Side-chain replacements in a nanobody modelled against an ABM domain-containing protein

The target, an ABM domain-containing protein, has the sequence: MITVMNRIGVKPEFAAQFEESFRNRAGLVDGMPGFIRNEVLKPTKPGDPYIVLTYWQDEPSFRAWTESDEFKQGHARSGSLPHDAFTGRPVLEVHDVLLSSDN

The starting nanobody (VHH) has the sequence: DVQLVESGGGLVQPGGSLRLSCAASGFTLYDYVTGWFRQAPGKEREFIGAIQRFGIFPYYAVSEKGRFTISRDNSKNTLYLQMNSLRPEDTAVYYCAADEETKGSYFRPEKFAYWGQGTLVTVSS

In silico complex, binder last:
Amino acid sequence: MITVMNRIGVKPEFAAQFEESFRNRAGLVDGMPGFIRNEVLKPTKPGDPYIVLTYWQDEPSFRAWTESDEFKQGHARSGSLPHDAFTGRPVLEVHDVLLSSDN
Amino acid sequence: DVQLVESGGGLVQPGGSLRLSCAASGFTLYDYVTGWFRQAPGKEREFIGAIQRFGIFPYYAVSEKGRFTISRDNSKNTLYLQMNSLRPEDTAVYYCAADEETKGSYFRPEKFAYWGQGTLVTVSS
């Protein structure tokens, strides 16, 4: 099981538009083979990034998603923010899940 | 050797469309931040848009106002720029760019390590 973490710095004046763009993309990934979970995390302190965190069975499953028609639909030009909305390049990292625990 | 080669430039009438291609060799576009810039005569190089690693999170300059779309074909290791509703002010040399680093400002030319030679687009009646 892996996570794909996308850390996105968004200027305050664009925060509402950014959040709306993810609501419009909701559900497109849910049916993909190997998809486990998706979380869009809102910062609680000024200056902290948003985080788009997705869980996949393995990296090939994630790559198949990035090449799918569902991905293209969700990342279409419509609803894209201008580059001035961001404080820098998004930082994308992939991790293996080492440990997981539930209550 | 890392190389980027643009193609598809030419003369087009106002209101027309054009698709530019950027073929990459020596690296995999999938693993890189990739994007497009343009430079009109006597002007500074202007950011058009870019795509993060893995084709995630496309972002565009406000100045093009939704007329341009960036896409990639991983099987051909090629980046595309679809330009619609072209205007005379879109006349420029168009460059593709790539960078391995995932941090920094993506709208600044100095933040991209690799550049193509450019392809000329002329929009004229």

The site spans helices, strands and a loop of the target. In the starting complex, the binder's CDR2 meets hydrophobic target residues including I8, F62, F71, L92 and V94, while CDR1 rests against the helix bearing R63 and T66. CDR3 and part of the framework follow the target from P82 to V91, a stretch that includes H83 and the positively charged R89. Numbering is sequential along each chain and follows no antibody scheme. All structures and binding effects in this ranked series are computed, and none is measured.

The first mutant carries Y106L in CDR3, where the tyrosine hydrogen-bonds to the backbone of target H83 and lies against target F86, G88 and R89. The replacement is predicted to be tolerated, and the starting design remains the running best. Leucine only grazes target T87 and R89, and the contacts do not explain why so much is lost at no evident cost.

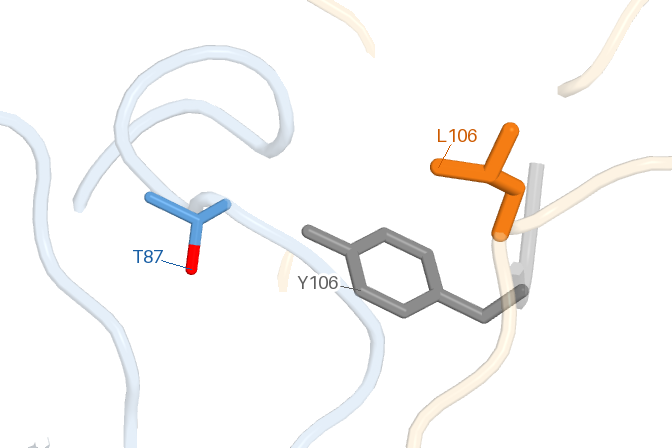
Y106L near target T87, with the old binder laid onto the new pose, the old side chain gray, the new one orange and the target's residues blue. Throughout, dashed lines are the polar contacts of just the one model drawn; the description keeps to bonds found in a majority of the models.

T102S shortens a CDR3 threonine that only brushes target R89, P90 and V91. The calculation is indifferent, and threonine stays. Serine retains a faint contact with target P90 and binder K111 loses its backbone hydrogen bond to target R89, but the missing methyl group appears to matter little.

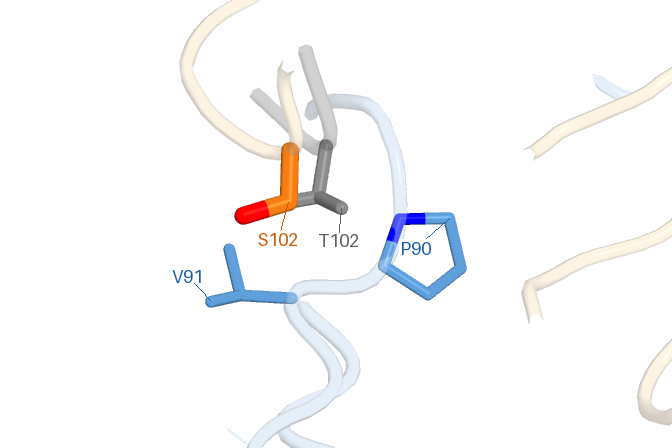
T102S beside target P90 and V91.

E101D and K111D together alter two CDR3 residues that each form a backbone hydrogen bond with target R89. This mutant is favored by the calculation and becomes the running best. D101 bonds to the backbone of target L92, D111 keeps the backbone bond, and binder S105 gains hydrogen bonds to target R89. Exchanging lysine for an acid plausibly suits the nearby arginine, although neither replacement can be credited alone.

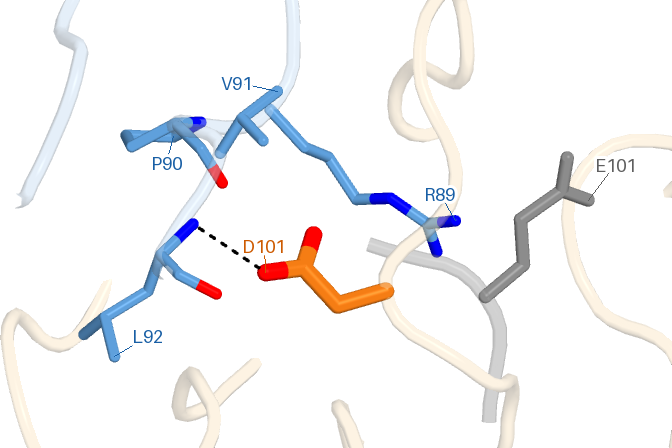
E101D with target R89, P90, V91 and L92.

At the same positions, D101G and D111N replace the aspartates that bond to target L92 and R89. The pair is disfavored, so both aspartates are retained. The new residues scarcely reach those partners, and binder S105 and Y106 lose hydrogen bonds to target R89 and H83, respectively. Lost negative charge, added glycine flexibility or both may loosen the loop.

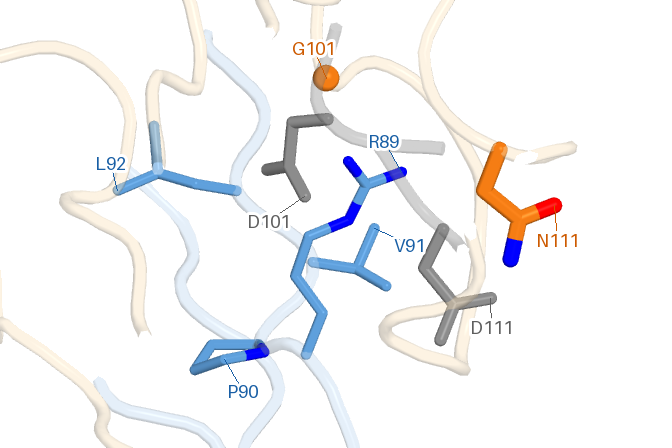
D101G and D111N alongside target R89, P90, V91 and L92.

F107H replaces a CDR3 phenylalanine resting on target H83 and R89. It is predicted to be damaging and is set aside. Histidine keeps only the H83 contact, while binder Y59 parts from target F86 and P90. The smaller, more polar ring probably supports this region less well.

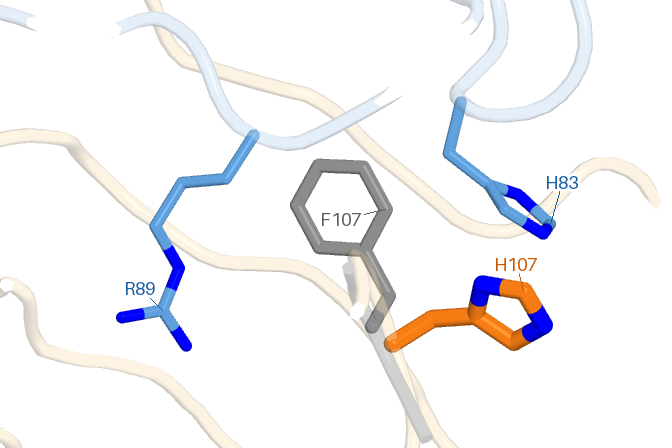
F107H with target H83 and R89.

The next mutant combines F57G with Y106L. In the running best, F57 of CDR2 contacts target I8 and F18, while Y106 engages target H83 and F86 through R89. The calculation strongly disfavors the pair, which is dropped. No reliable binding arrangement emerges, so new contacts cannot be assigned. Because Y106L is tolerated in the starting design, suspicion falls on the loss of the F57 ring, though the two replacements may compound each other.

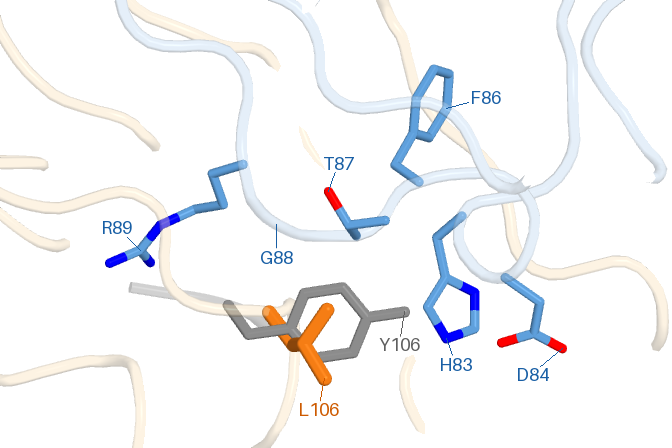
Y106L with target H83, D84, F86, T87, G88 and R89.

Y30F removes the hydroxyl from a CDR1 tyrosine lying against target R63. It is predicted to be tolerated, leaving the running best unchanged. Phenylalanine contacts target R63 and T66, suggesting that the ring suffices against this helix.

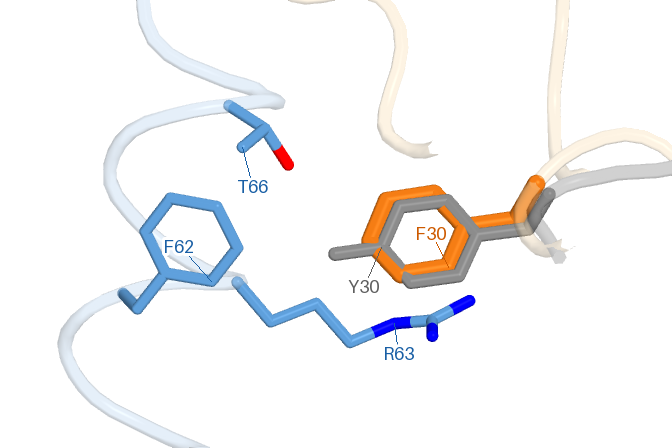
Y30F beside target F62, R63 and T66.

Q52Y enlarges a CDR2 glutamine that hydrogen-bonds to the backbone of target P90 and touches both P90 and L92. The mutant is disfavored, and glutamine stays. Tyrosine preserves these contacts, but binder I56, V62 and S105 lose interactions with target F62, P82 and R89, respectively. The bulkier ring may shift how the whole binder sits.

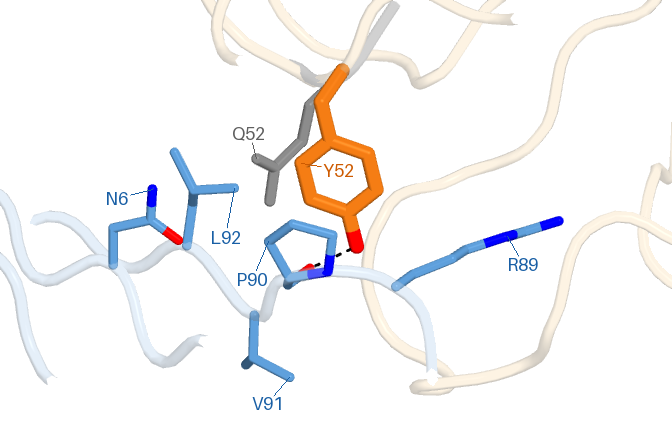
Q52Y among target N6, R89, P90, V91 and L92.

F54Y and D99Q change a CDR2 ring set against target F62, L92 and V94 and a CDR3 aspartate that forms a salt bridge with target R89. Together they are predicted to be severely damaging, and neither is kept. Y54 retains the ring's partners, but Q99 hardly reaches the arginine, and framework contacts with target P82 and H83 disappear. The broken salt bridge is a likely cause, although a hydroxyl in the hydrophobic patch could also contribute.

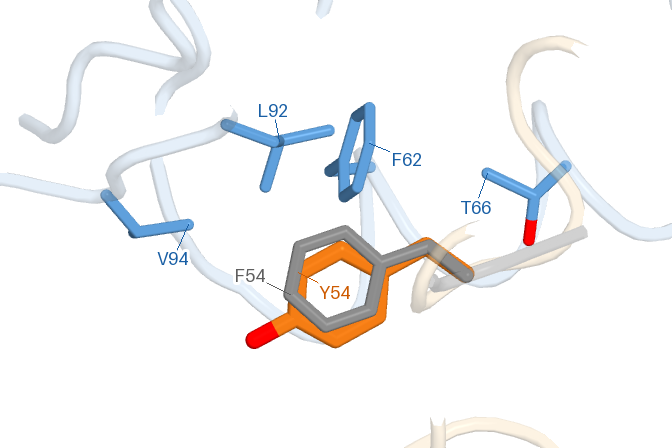
F54Y with target F62, T66, L92 and V94.

V33F replaces a CDR1 valine in only marginal contact with target R89. It is predicted to be advantageous and joins E101D and K111D in the running best. The ring lies against the arginine, and binder Y30 gains a hydrogen bond to target T66. Better packing around target R89 apparently outweighs the contacts given up by binder I56 and Y106.

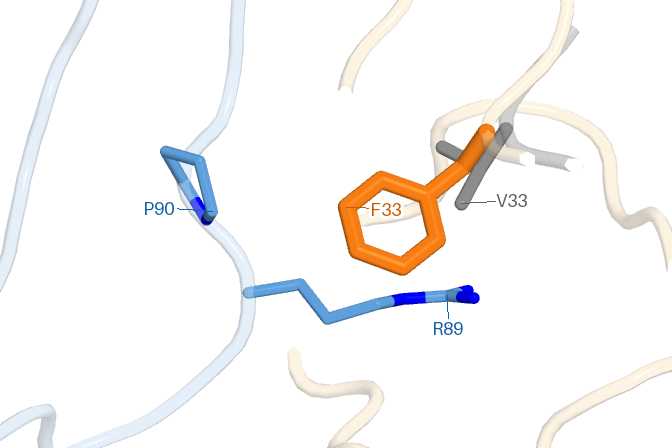
V33F beside target R89 and P90.

D99E lengthens the binder aspartate paired with target R89 by one methylene. The calculation disfavors it, and aspartate is retained. Glutamate finds no stable target contact, and binder S105 no longer rests on the arginine. Since the charge is unchanged, the salt bridge seems to depend on exact placement of the carboxylate.

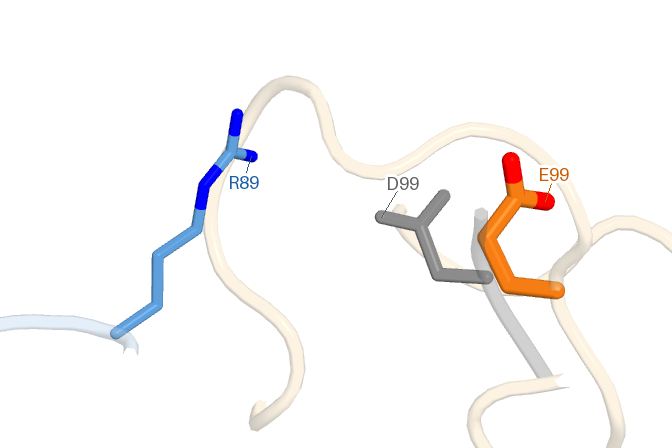
D99E with target R89.

Y30E and D101F replace the tyrosine on target R63 and T66 and an aspartate that now only skims target P90, V91 and L92. This mutant is disfavored and is not carried forward. E30 forms a salt bridge with target R63 but also approaches the like-charged target E67, while F101 makes little contact. Repulsion, loss of the tyrosine ring or a poorly buried phenylalanine could each offset the new ion pair.

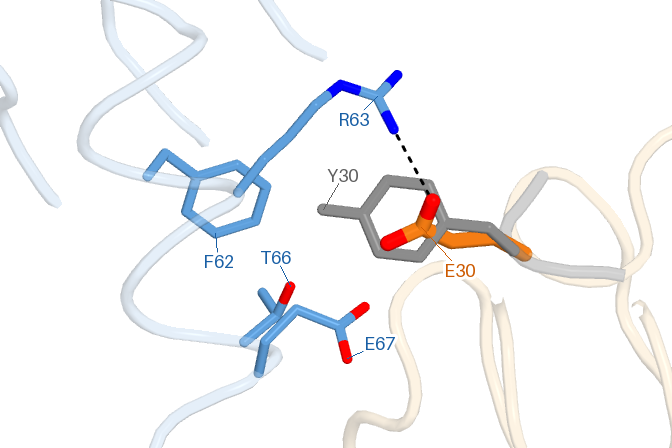
Y30E near target F62, R63, T66 and E67.

K103L and F112E alter a CDR3 lysine lying on target V91 and a phenylalanine at the fringe of target R89. The pair is predicted to be damaging, so the running best stands. L103 has no consistent partner, and E112 forms a salt bridge with the arginine as binder D99 loses its packing there. Another acid may merely compete for a residue already engaged, though the lost V91 contact could equally be responsible.

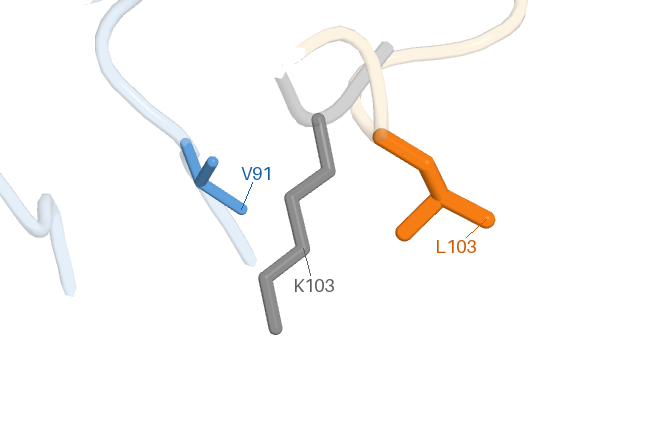
K103L beside target V91.

I56D puts a charge in place of a CDR2 isoleucine touching target F71. The calculation disfavors it, and isoleucine remains. Aspartate hydrogen-bonds to target N6 and H75 and touches target L92, but binder Q52 loses its own bond to N6. The new bonds probably fail to repay the cost of stripping water from a carboxylate in hydrophobic surroundings.

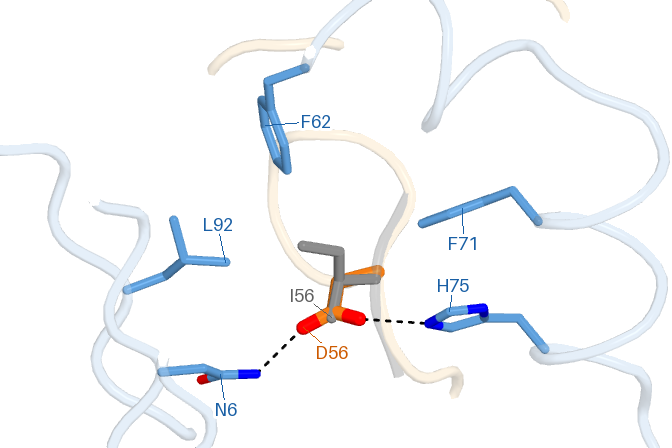
I56D among target N6, F62, F71, H75 and L92.

Y59V shrinks a CDR2 tyrosine that sits against target F86 and P90. It is favored by the calculation and enters the running best. Valine contacts target H83 and F86, binder F57 trades target F22 and R25 for P90, and binder Y106 regains its bond to the target H83 backbone. A compact side chain may let its neighbors settle closer to the target loop.

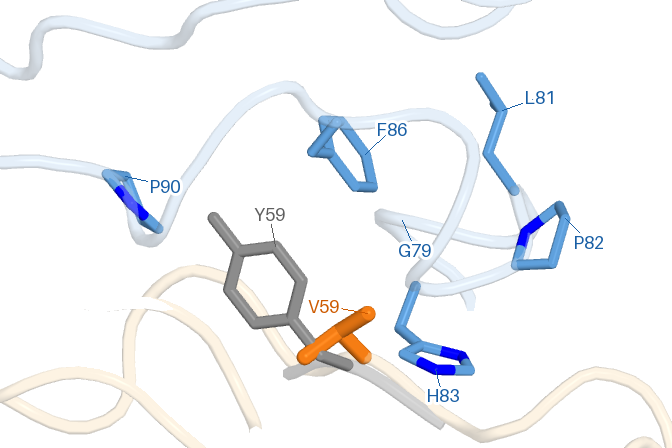
Y59V with target G79, L81, P82, H83, F86 and P90.

F54H changes the binder phenylalanine on target F62, L92 and V94, this time on its own. It is strongly disfavored, and phenylalanine is kept. Histidine holds only target F62, while binder R53 loses contact with target L92 and binder S105 loses its backbone pairing with target R89. A polar ring appears poorly matched to this nonpolar patch.

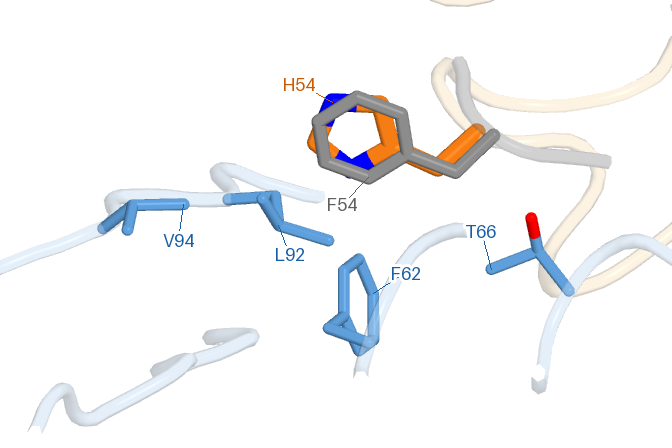
F54H with target F62, T66, L92 and V94.

E100Q neutralizes a CDR3 glutamate whose backbone hydrogen-bonds to target R89. The replacement is predicted to be tolerated but is not adopted. Glutamine only brushes the arginine, suggesting that neither this charge nor this bond is essential.

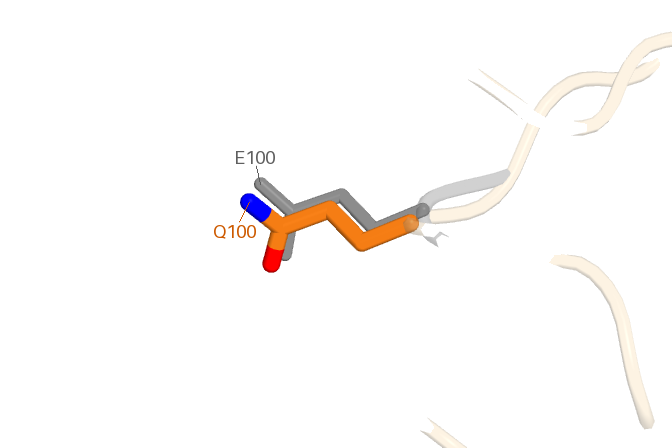
E100Q, with no target residue close enough to be drawn.

The best design overall carries V33F, Y59V, E101D and K111D. The calculation strongly favors it over the start, and its interface is predicted with confidence.

Its sequence is: DVQLVESGGGLVQPGGSLRLSCAASGFTLYDYFTGWFRQAPGKEREFIGAIQRFGIFPVYAVSEKGRFTISRDNSKNTLYLQMNSLRPEDTAVYYCAADEDTKGSYFRPEDFAYWGQGTLVTVSS

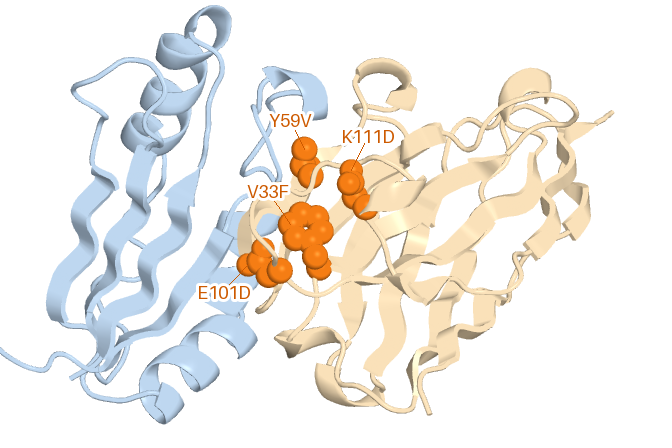
The whole final complex, with the target pale blue, the binder pale orange and the side chains that differ from the start as orange spheres.

The predictions favor a binder that covers the target's hydrophobic surface with CDR2 and surrounds target R89 with CDR1 and CDR3. In CDR2, they prefer phenylalanine at 54, a nonpolar residue at 56, glutamine over tyrosine at 52, a compact valine at 59 and probably a large hydrophobic ring at 57. Around the arginine, they prefer phenylalanines at binder positions 33 and 107, the short carboxylate of D99, and aspartates at 101 and 111, whose benefit is seen only as a pair. Binder positions 100, 102 and 106 tolerate the single replacements tried, and position 30 accepts either tyrosine or phenylalanine. The changes to avoid are polar or charged groups on the hydrophobic patch, a longer acid at 99, and new hydrogen bonds or salt bridges gained at the expense of existing packing.